# Substitutions in an antibody Fv against a bacterial STAS domain-containing protein

Target, a STAS domain-containing protein from Bacteria: MFRVKQVRDVSVIDTEGELSRNNMHIFENILEHLSQSDCRNVVLNLGKLRHLDYRLVQRIVDRVIQFQCDGGDLKMANASMYIRQILQAMGVEEEMYGTVEEALLSFLQGEPSGELQ

Starting Fv, with the heavy and light chains each numbered sequentially: VH: EVQLVESGGGVVQPGGSLRLSCAASGFTFSSYNMHWVRQAPGKGLEWVSVIYFLDGSTYYADSVKGRFSISRDDSKNSLYLQMNSLRTEDTALYYCAKDGLLKSRRYTANGGLLDVWGQGTTVTVSS VL: QSVLTQPPSASGTPGQRVTISCSGSSSNIGSNSLNWYQQLPGTAPKLLIYSFRVRPSGVPDRFSGSKSGTSASLAISGLQSEDEADYYCAALDDSLGLVFGGGTKLTVL

Folding the sequences together gives this model.
């Protein structure tokens, strides 16, 4: 299940249950609609996600790349230890934010110029 | 330097079998998904199969499903394609290809692109 | 025929800008990433662009990519004779696995 809410100029996507091949298209459609709008900054809240198909990690990182290329970012937050271990096993090397609030605050602090583009 | 070298191609009759090998070097083979891609003479590229490094799960194009079997031996840095019940339409140059790294400013993850290819091995199925 | 549609050929003269289109659907380009591969005559394919528009190390900046809905485009600016090759788009499809386009033969006049 996916819910989208706005916090100022940031979209927060709440995820619940599992993320699998069967519902990945719903998640991708949400991201596509956000990317076509004036919202460039997204937080993916993993707090209620109980399972992640490891084969989908590459598609999530690909969407991060696409947001960064458009001058925004897609940030992951609030993952359980279990979800963190799946992400790390697939090579996600940088730390995710511990809370949604930390991720939201990071957009106010700015990021260094990226290695993309 | 990363290298992929295919072998095991040859001429077989329809209904026959053939086993392709791909020797990998210059990278940590056990940390990457691996693919087979083929190209019939004068035609375009066609994806054949993938094997995932994390759990060894496999996926196939519909055209080869049930006839081909991909496998890997990480201790030998080797990828294999067992081809059974071969048909004339399986005639092609068969490439071994390495999945690569997606790199963003924050996250780096395995998969999503074919960043290194071998030179291929030719399979001819003729009646 | 592939579910990713490319024009079978394209041409230009040295110094010109050429574009190659790739048309798909919501089950591939619309939901998944897209990559471009270059195949020089008699050689293996080479990764040219990934994630619609990111250049790997060593790819000249005259190559660029873009996305529009369920379509993608490869642009080559400052066309050179060595750009004469076959170009393939590729994307994961939700039901077919990885899919390549039919390829575009680029001729440099």
């Amino acid at each position: 299940m996916f819910r989208v809410k706005q916090v100022r100029d940031v979209s927060v996507i709440d995820t619940e249950g599992e993320l699998s091949r069967n519902n990945m298209h719903i998640f991708e459609n949400i991201l596509e609609h956000l990317s076509q709008s004036d919202c460039r900054n997204v937080v993916l809240n993993l707090g209620k996600l109980r399972h992640l198909d490891y084969r989908l990690v590459q598609r999530i990182v690909d969407r991060v790349i696409q947001f960064q290329c458009d001058g925004g970012d897609l940030k992951m937050a609030n993952a359980s230890m279990y979800i963190r271990q799946i992400l790390q096993a697939m090579g996600v090397e940088e730390e995710m934010y511990g809370t949604v609030e930390e991720a939201l605050l990071s957009f106010l602090q700015g990021e260094p110029s990226g290695e993309l583009q | 330097e990363v290298q992929l070298v295919e072998s095991g191609g040859g001429v077989v009759q329809p209904g026959g079998s053939l086993r392709l090998s791909c020797a990998a070097s210059g990278f940590t083979f056990s940390s990457y998904n691996m693919h087979w891609v083929r190209q019939a003479p004068g035609k375009g590229l066609e994806w054949v199969s993938v094997i995932y490094f994390l759990d060894g799960s496999t996926y196939y194009a519909d055209s080869v499903k049930g006839r081909f079997s991909i496998s890997r031996d990480d201790s030998k840095n080797s990828l294999y394609l067992q081809m059974n019940s071969l048909r004339t339409e399986d005639t092609a140059l068969y490439y071994c290809a390495k999945d690569g790294l997606l790199k963003s400013r924050r996250y780096t993850a395995n998969g999503g692109l074919l960043d290194v290819w071998g030179q291929g091995t030719t399979v001819t199925v003729s009646s | 025929q592939s579910v990713l549609t490319q024009p079978p050929s394209a041409s230009g003269t040295p110094g010109q800008r050429v574009t190659i289109s790739c048309s798909g659907s919501s089950s591939n380009i619309g939901s998944n990433s897209l990559n471009w591969y270059q195949q020089l005559p008699g050689t293996a394919p080479k990764l040219l662009i990934y994630s619609f528009r990111v250049r790997p190390s060593g790819v000249p900046d005259r190559f660029s990519g873009s996305k529009s809905g369920t379509s993608a485009s490869l642009a080559i600016s400052g066309l050179q004779s060595e750009d004469e090759a076959d170009y393939y788009c590729a994307a994961l499809d939700d039901s077919l696995g990885l899919v390549f386009g039919g390829g575009t033969k680029l001729t440099v006049l």

Every structure and binding outcome here was computed, and none was measured.

## Round 1: light S51H

Light S51H was introduced into CDR-L2, and the predicted outcome for binding was a large decline. The serine had hydrogen-bonded to target D62 and packed against target I65, both in a helix. With histidine, the complex could not be modelled with confidence, so its contacts were unknown. A plausible reading is that the ring was too large for a space where a small hydroxyl had fitted. The starting design remained the template, the best design so far and the basis for the next substitution.

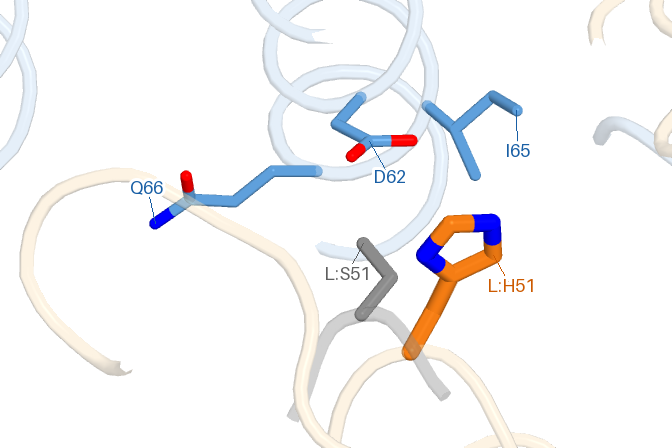
Light S51H beside target D62, I65 and Q66, with the old side chain in gray, the new one in orange and target residues in blue. In every panel, a dashed line is a polar contact in that particular model; the text counts only contacts that most of the models share.

## Round 2: heavy L54I

Following heavy L54I in CDR-H2, the modelled complex was about as stable as the template's. Leucine had lain against both Y54 and A89 of the target. Isoleucine, equally hydrophobic but branched closer to the backbone, kept the contact with Y54 and lost the one with A89. That suggested the A89 contact contributed little. The template kept its leucine.

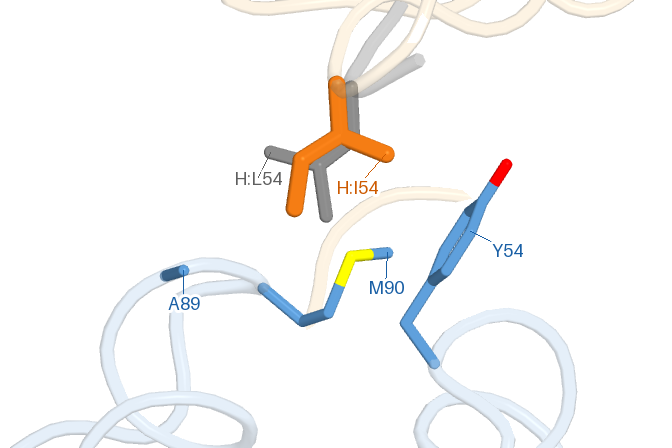
Heavy L54I with target Y54, A89 and M90.

## Round 3: heavy N110R

The heavy N110R variant, altered in CDR-H3, was predicted to bind more strongly than the template. Asparagine had held target M90 through a backbone-to-backbone hydrogen bond and a bond from its side chain to the M90 backbone. Arginine kept the backbone pairing and traded the side-chain bond for packing against M90. Nearby, heavy S104 came into contact with target I65.

No salt bridge appeared, so the benefit may have come from arginine's long aliphatic stem, a suitable neighbour for methionine, or from a small resettling of the loop. This variant became the template.

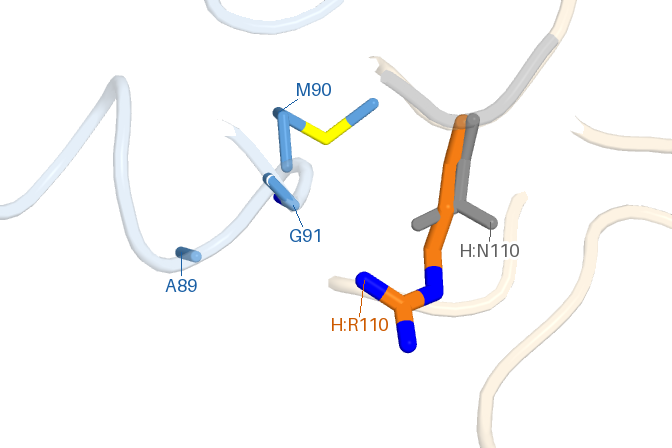
Heavy N110R with target A89, M90 and G91.

## Round 4: heavy R105L

Heavy R105L was made in CDR-H3, and the computed result was a decline in binding. The arginine side chain had hydrogen-bonded to the backbone of target G72, P112 and G114, while packing against target Q68, S113, G114 and L116. Leucine preserved the bond from its own backbone to Q68 and much of the packing, exchanging target S113 for E115. Heavy T108 also gained a bond to the target G91 backbone.

Leucine, however, has neither a charge nor a side-chain hydrogen-bond donor. Nonpolar packing was apparently a poor replacement for a basic group among these backbone carbonyls, and arginine stayed.

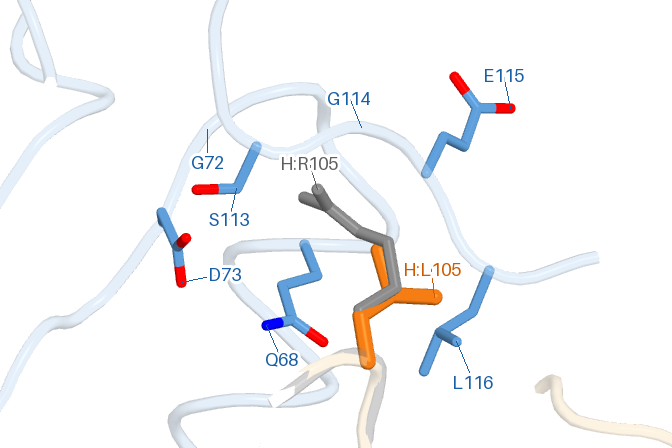
Heavy R105L with target Q68, G72, D73 and S113 through L116.

## Round 5: heavy S104A

Following heavy S104A, also in CDR-H3, the predicted complex was much less stable. Alanine packed against target I65 just as serine had. Next door, heavy R105 lost its bond to the target G72 backbone and formed a salt bridge with target D73.

These modest shifts did not explain so large a decline. The serine hydroxyl may have helped hold the loop in shape, although that is only an inference. The substitution was not carried forward.

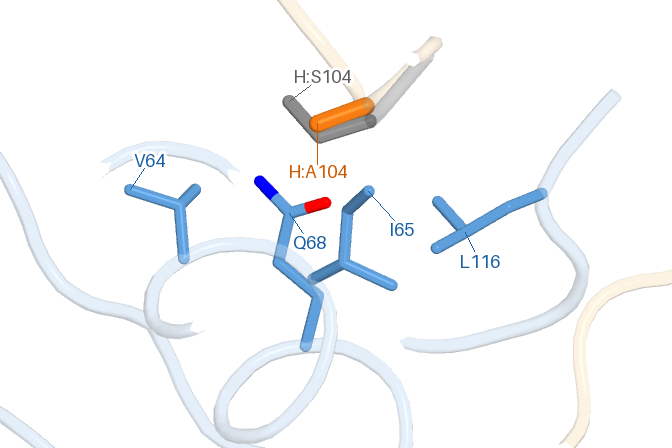
Heavy S104A with target V64, I65, Q68 and L116.

## Round 6: heavy G112N

The heavy G112N variant was expected to bind less strongly than the template. This CDR-H3 glycine had used its backbone to hydrogen-bond to target Q58. Asparagine retained that bond and added one from its side chain, and heavy T108 reached the target G91 backbone. Meanwhile, heavy S104 lost contact with target I65, and heavy R105 lost its bond to the target G114 backbone.

Glycine permits backbone angles and close approaches that are difficult for other residues. The new hydrogen bond may therefore have come at the cost of strain in the loop. The template was unchanged.

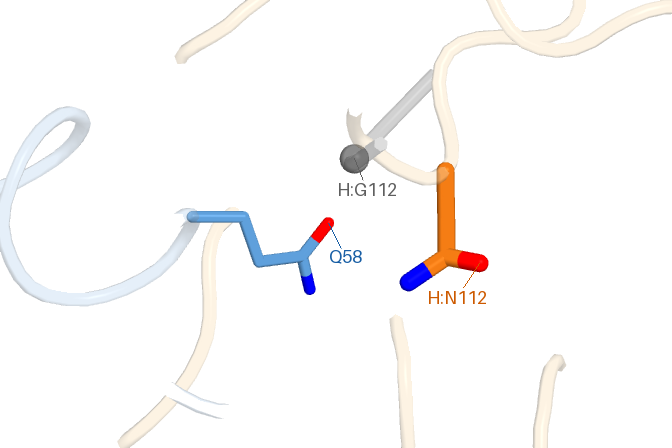
Heavy G112N with target Q58.

## Round 7: heavy R105Y

With heavy R105Y, the predicted outcome for binding was a steep decline. Of the arginine's contacts, tyrosine retained only the packing against target Q68. The hydrogen bonds all disappeared, including the backbone bond to Q68 that leucine had preserved. Neighbouring heavy R106 also lost its salt bridge to target E111, while heavy T108 gained a bond to the target G91 backbone.

A rigid, neutral ring seemed to suit this site even less than leucine, perhaps because it both removed the charge and displaced the loop. The template again kept arginine.

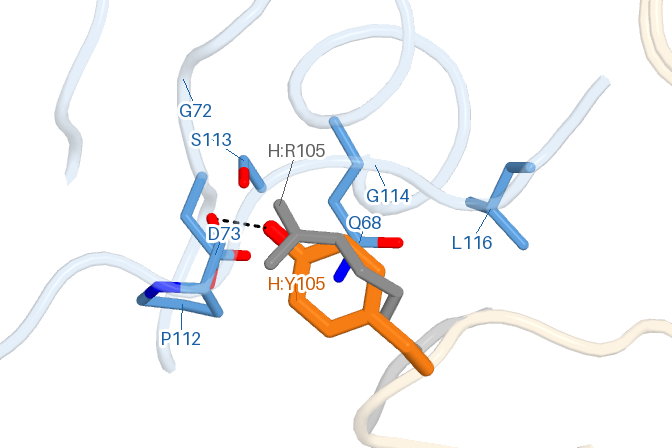
Heavy R105Y with target Q68, G72, D73, P112, S113, G114 and L116.

## Round 8: light L92D

Following light L92D in CDR-L3, the modelled complex was more stable. Leucine had only grazed target Q58, whereas aspartate formed a hydrogen bond with it. A carboxylate is a good acceptor for a glutamine amide, so the gain plausibly came from giving this polar helix residue a matching partner.

Heavy R105 lost its contacts with target S113 and G114, which suggested that its hold on the target's C-terminal tail was dispensable. The variant, carrying heavy N110R and light L92D, became the template.

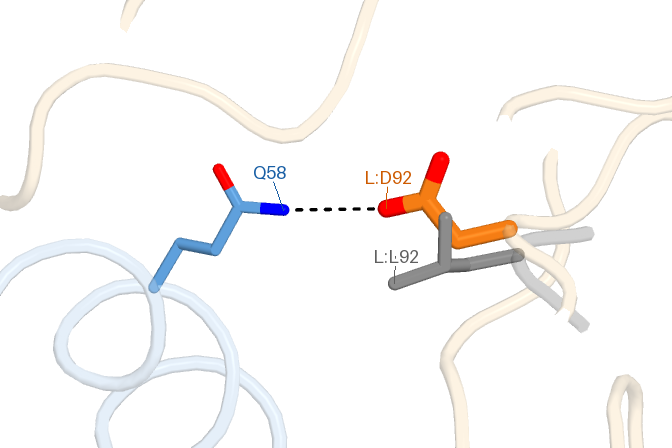
Light L92D with target Q58.

## Round 9: heavy L54F

The heavy L54F variant was predicted to bind about as strongly as the template. Phenylalanine kept leucine's contacts with target Y54 and A89 and extended to target M90. Elsewhere, heavy R110 gained a bond to the target A89 backbone, and heavy R105 packed against target G114.

The added contacts brought no clear advantage. Taken with the isoleucine result, this suggested a position that accepted hydrophobic side chains of several shapes. Leucine was retained.

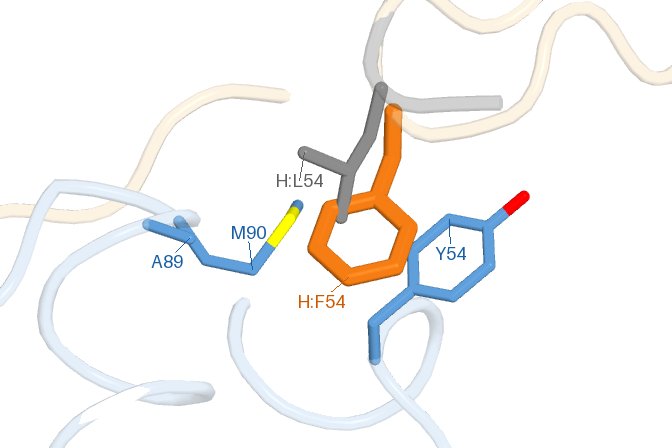
Heavy L54F with target Y54, A89 and M90.

## Round 10: heavy G112N with light D92 present

Heavy G112N was made again, now on the template containing light D92, and the computed outcome was a decline. The backbone bond to target Q58 persisted, but this time the asparagine side chain added no bond. The only gain was packing between heavy R105 and target G114.

The contacts did not account for the decline. Seeing it on both templates supported the inference that the loop benefited from glycine's small size or flexibility, and glycine stayed.

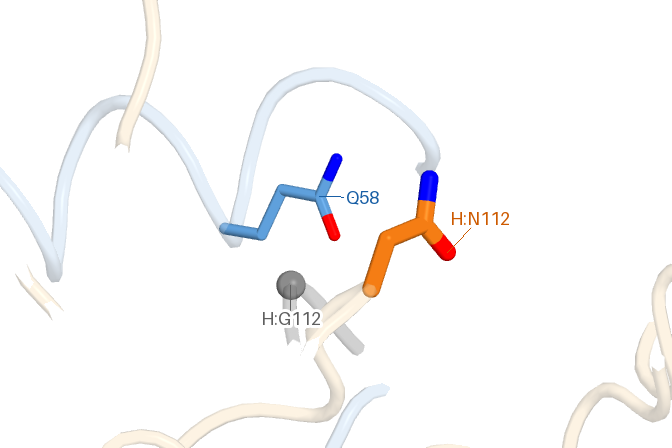
Heavy G112N with target Q58, in the design containing light D92.

## Round 11: light S33G

Following light S33G in CDR-L1, the predicted stability of the complex was essentially unchanged. Serine had hydrogen-bonded to target D62 and packed against it. Glycine lost the packing but bonded to D62 through its backbone. The backbone of light G30 also gained a bond to target R63, and heavy R105 touched target S113 and G114.

The backbone apparently stood in for the missing hydroxyl, leaving D62 with a partner. With no clear gain, the template kept serine.

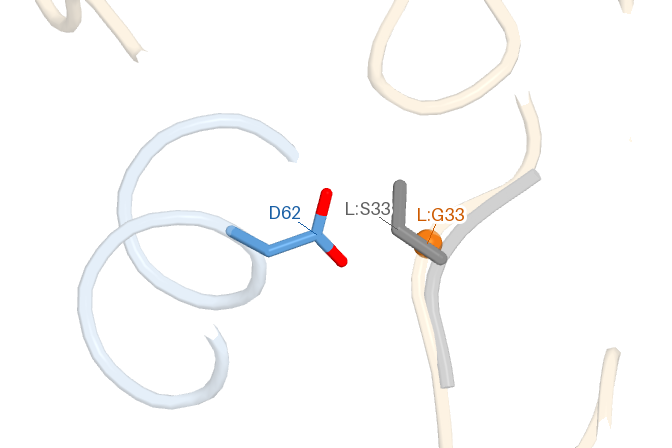
Light S33G with target D62.

## Round 12: heavy R105K

The heavy R105K variant was modelled as binding about as well as the template. Lysine preserved arginine's backbone bond to target Q68 and its packing there. It lost the bond to the target G72 backbone and picked up packing against target E115 and L116.

The G72 bond thus appeared not to be essential. Lysine shares with arginine a long, flexible chain and a positive tip, which leucine and tyrosine lack. Those features may suit a site near the acidic target D73 and E115, although lysine formed no salt bridge. Arginine remained in the template.

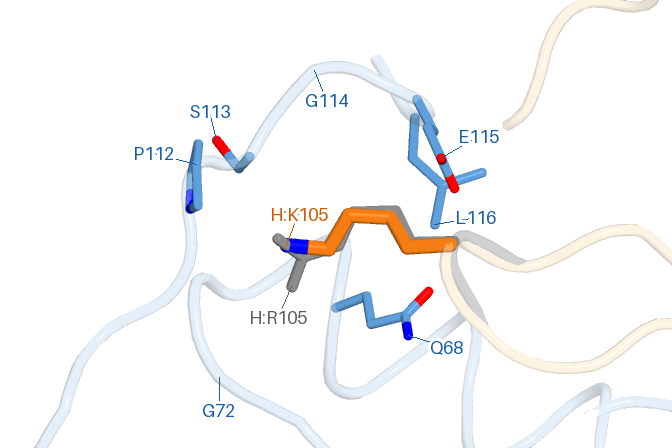
Heavy R105K with target Q68, G72 and P112 through L116.

## Round 13: light Y50R

Light Y50R changed a framework residue just before CDR-L2, and predicted binding fell sharply. Tyrosine had made only marginal contact with target I65. The arginine variant gave no reliable model of the complex, so the cause could not be traced to particular contacts. The aromatic ring may have supported the surrounding loops, or a charge may have been unwelcome beside hydrophobic I65. The substitution was dropped.

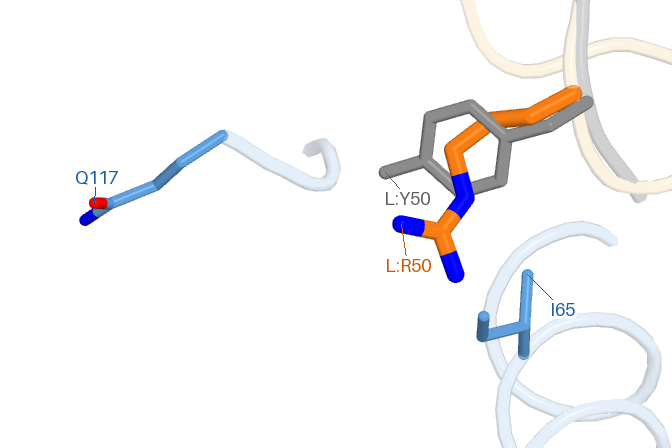
Light Y50R, with the variant laid onto the template's pose, beside target I65 and Q117.

## Round 14: heavy S104M

Following heavy S104M, the computed complex was far less stable. Methionine extended serine's packing from target I65 to target Q68 and C69, while light N32 gained packing against target R59 and light R53 against C69. However, heavy R105 lost its backbone bond to Q68, and heavy Y107 lost its bond to the target M76 backbone.

The larger side chain may have pushed CDR-H3 out of position. Since alanine also fared badly, size could not be the whole explanation, and the site seemed to prefer a residue both small and polar. Serine stayed.

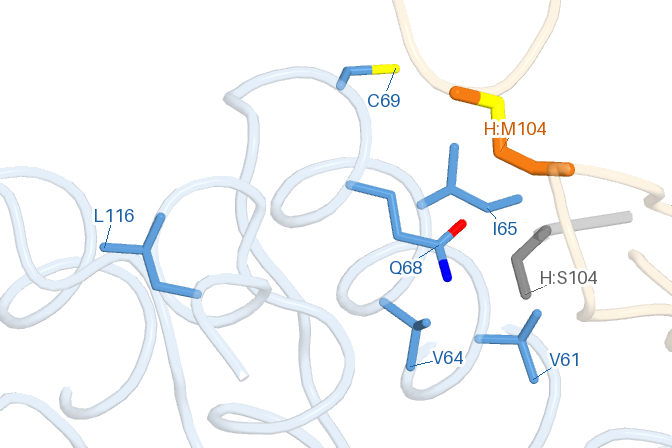
Heavy S104M with target V61, V64, I65, Q68, C69 and L116.

## The resulting design

The best design was the template from round 8, carrying heavy N110R and light L92D. Its interface was modelled with confidence, and it was predicted to bind far better than the starting Fv.

Its sequence: VH: EVQLVESGGGVVQPGGSLRLSCAASGFTFSSYNMHWVRQAPGKGLEWVSVIYFLDGSTYYADSVKGRFSISRDDSKNSLYLQMNSLRTEDTALYYCAKDGLLKSRRYTARGGLLDVWGQGTTVTVSS VL: QSVLTQPPSASGTPGQRVTISCSGSSSNIGSNSLNWYQQLPGTAPKLLIYSFRVRPSGVPDRFSGSKSGTSASLAISGLQSEDEADYYCAADDDSLGLVFGGGTKLTVL

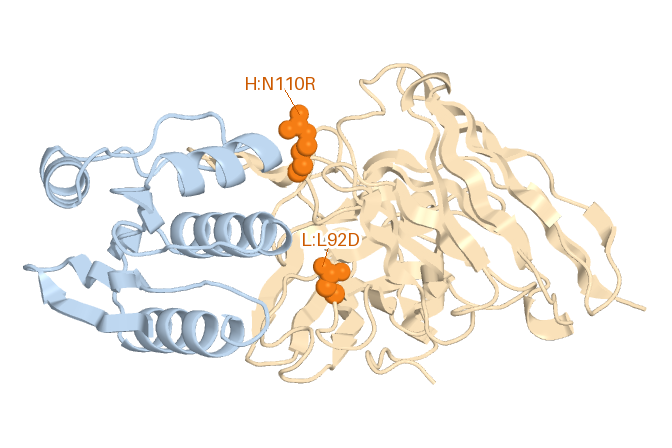
The whole final complex, with the target in pale blue, the Fv in pale orange and the side chains that differ from the start as orange spheres.

## What the predictions favored for this target

The modelled interface centred on CDR-H3. Heavy Y107 packed among target V61, V64, M76 and V92, heavy R106 paired with target D73, and the backbones of heavy T108 and R110 bonded to target V92 and M90. CDR-H2 covered target Y54 and R55, while light R53 and D94 formed salt bridges with target D70 and R59. Most of these positions were never varied, so their roles rested on the structures alone.

Among the positions tested, the predictions favored arginine at heavy 110 against target M90 and aspartate at light 92 as an acceptor for target Q58. They also favored a long, basic side chain at heavy 105, serine at heavy 104 and light 51, glycine at heavy 112 and tyrosine at light 50. Heavy 54 tolerated each hydrophobic residue tried, and light 33 accepted serine or glycine beside target D62.

The predictions argued against adding bulk at light 51 or heavy 112, placing nonpolar residues at heavy 104, putting leucine or tyrosine at heavy 105, and introducing arginine at light 50. Extra contacts alone were a poor guide: predicted binding improved where a side chain suited its target partner and the central CDR-H3 contacts stayed in place.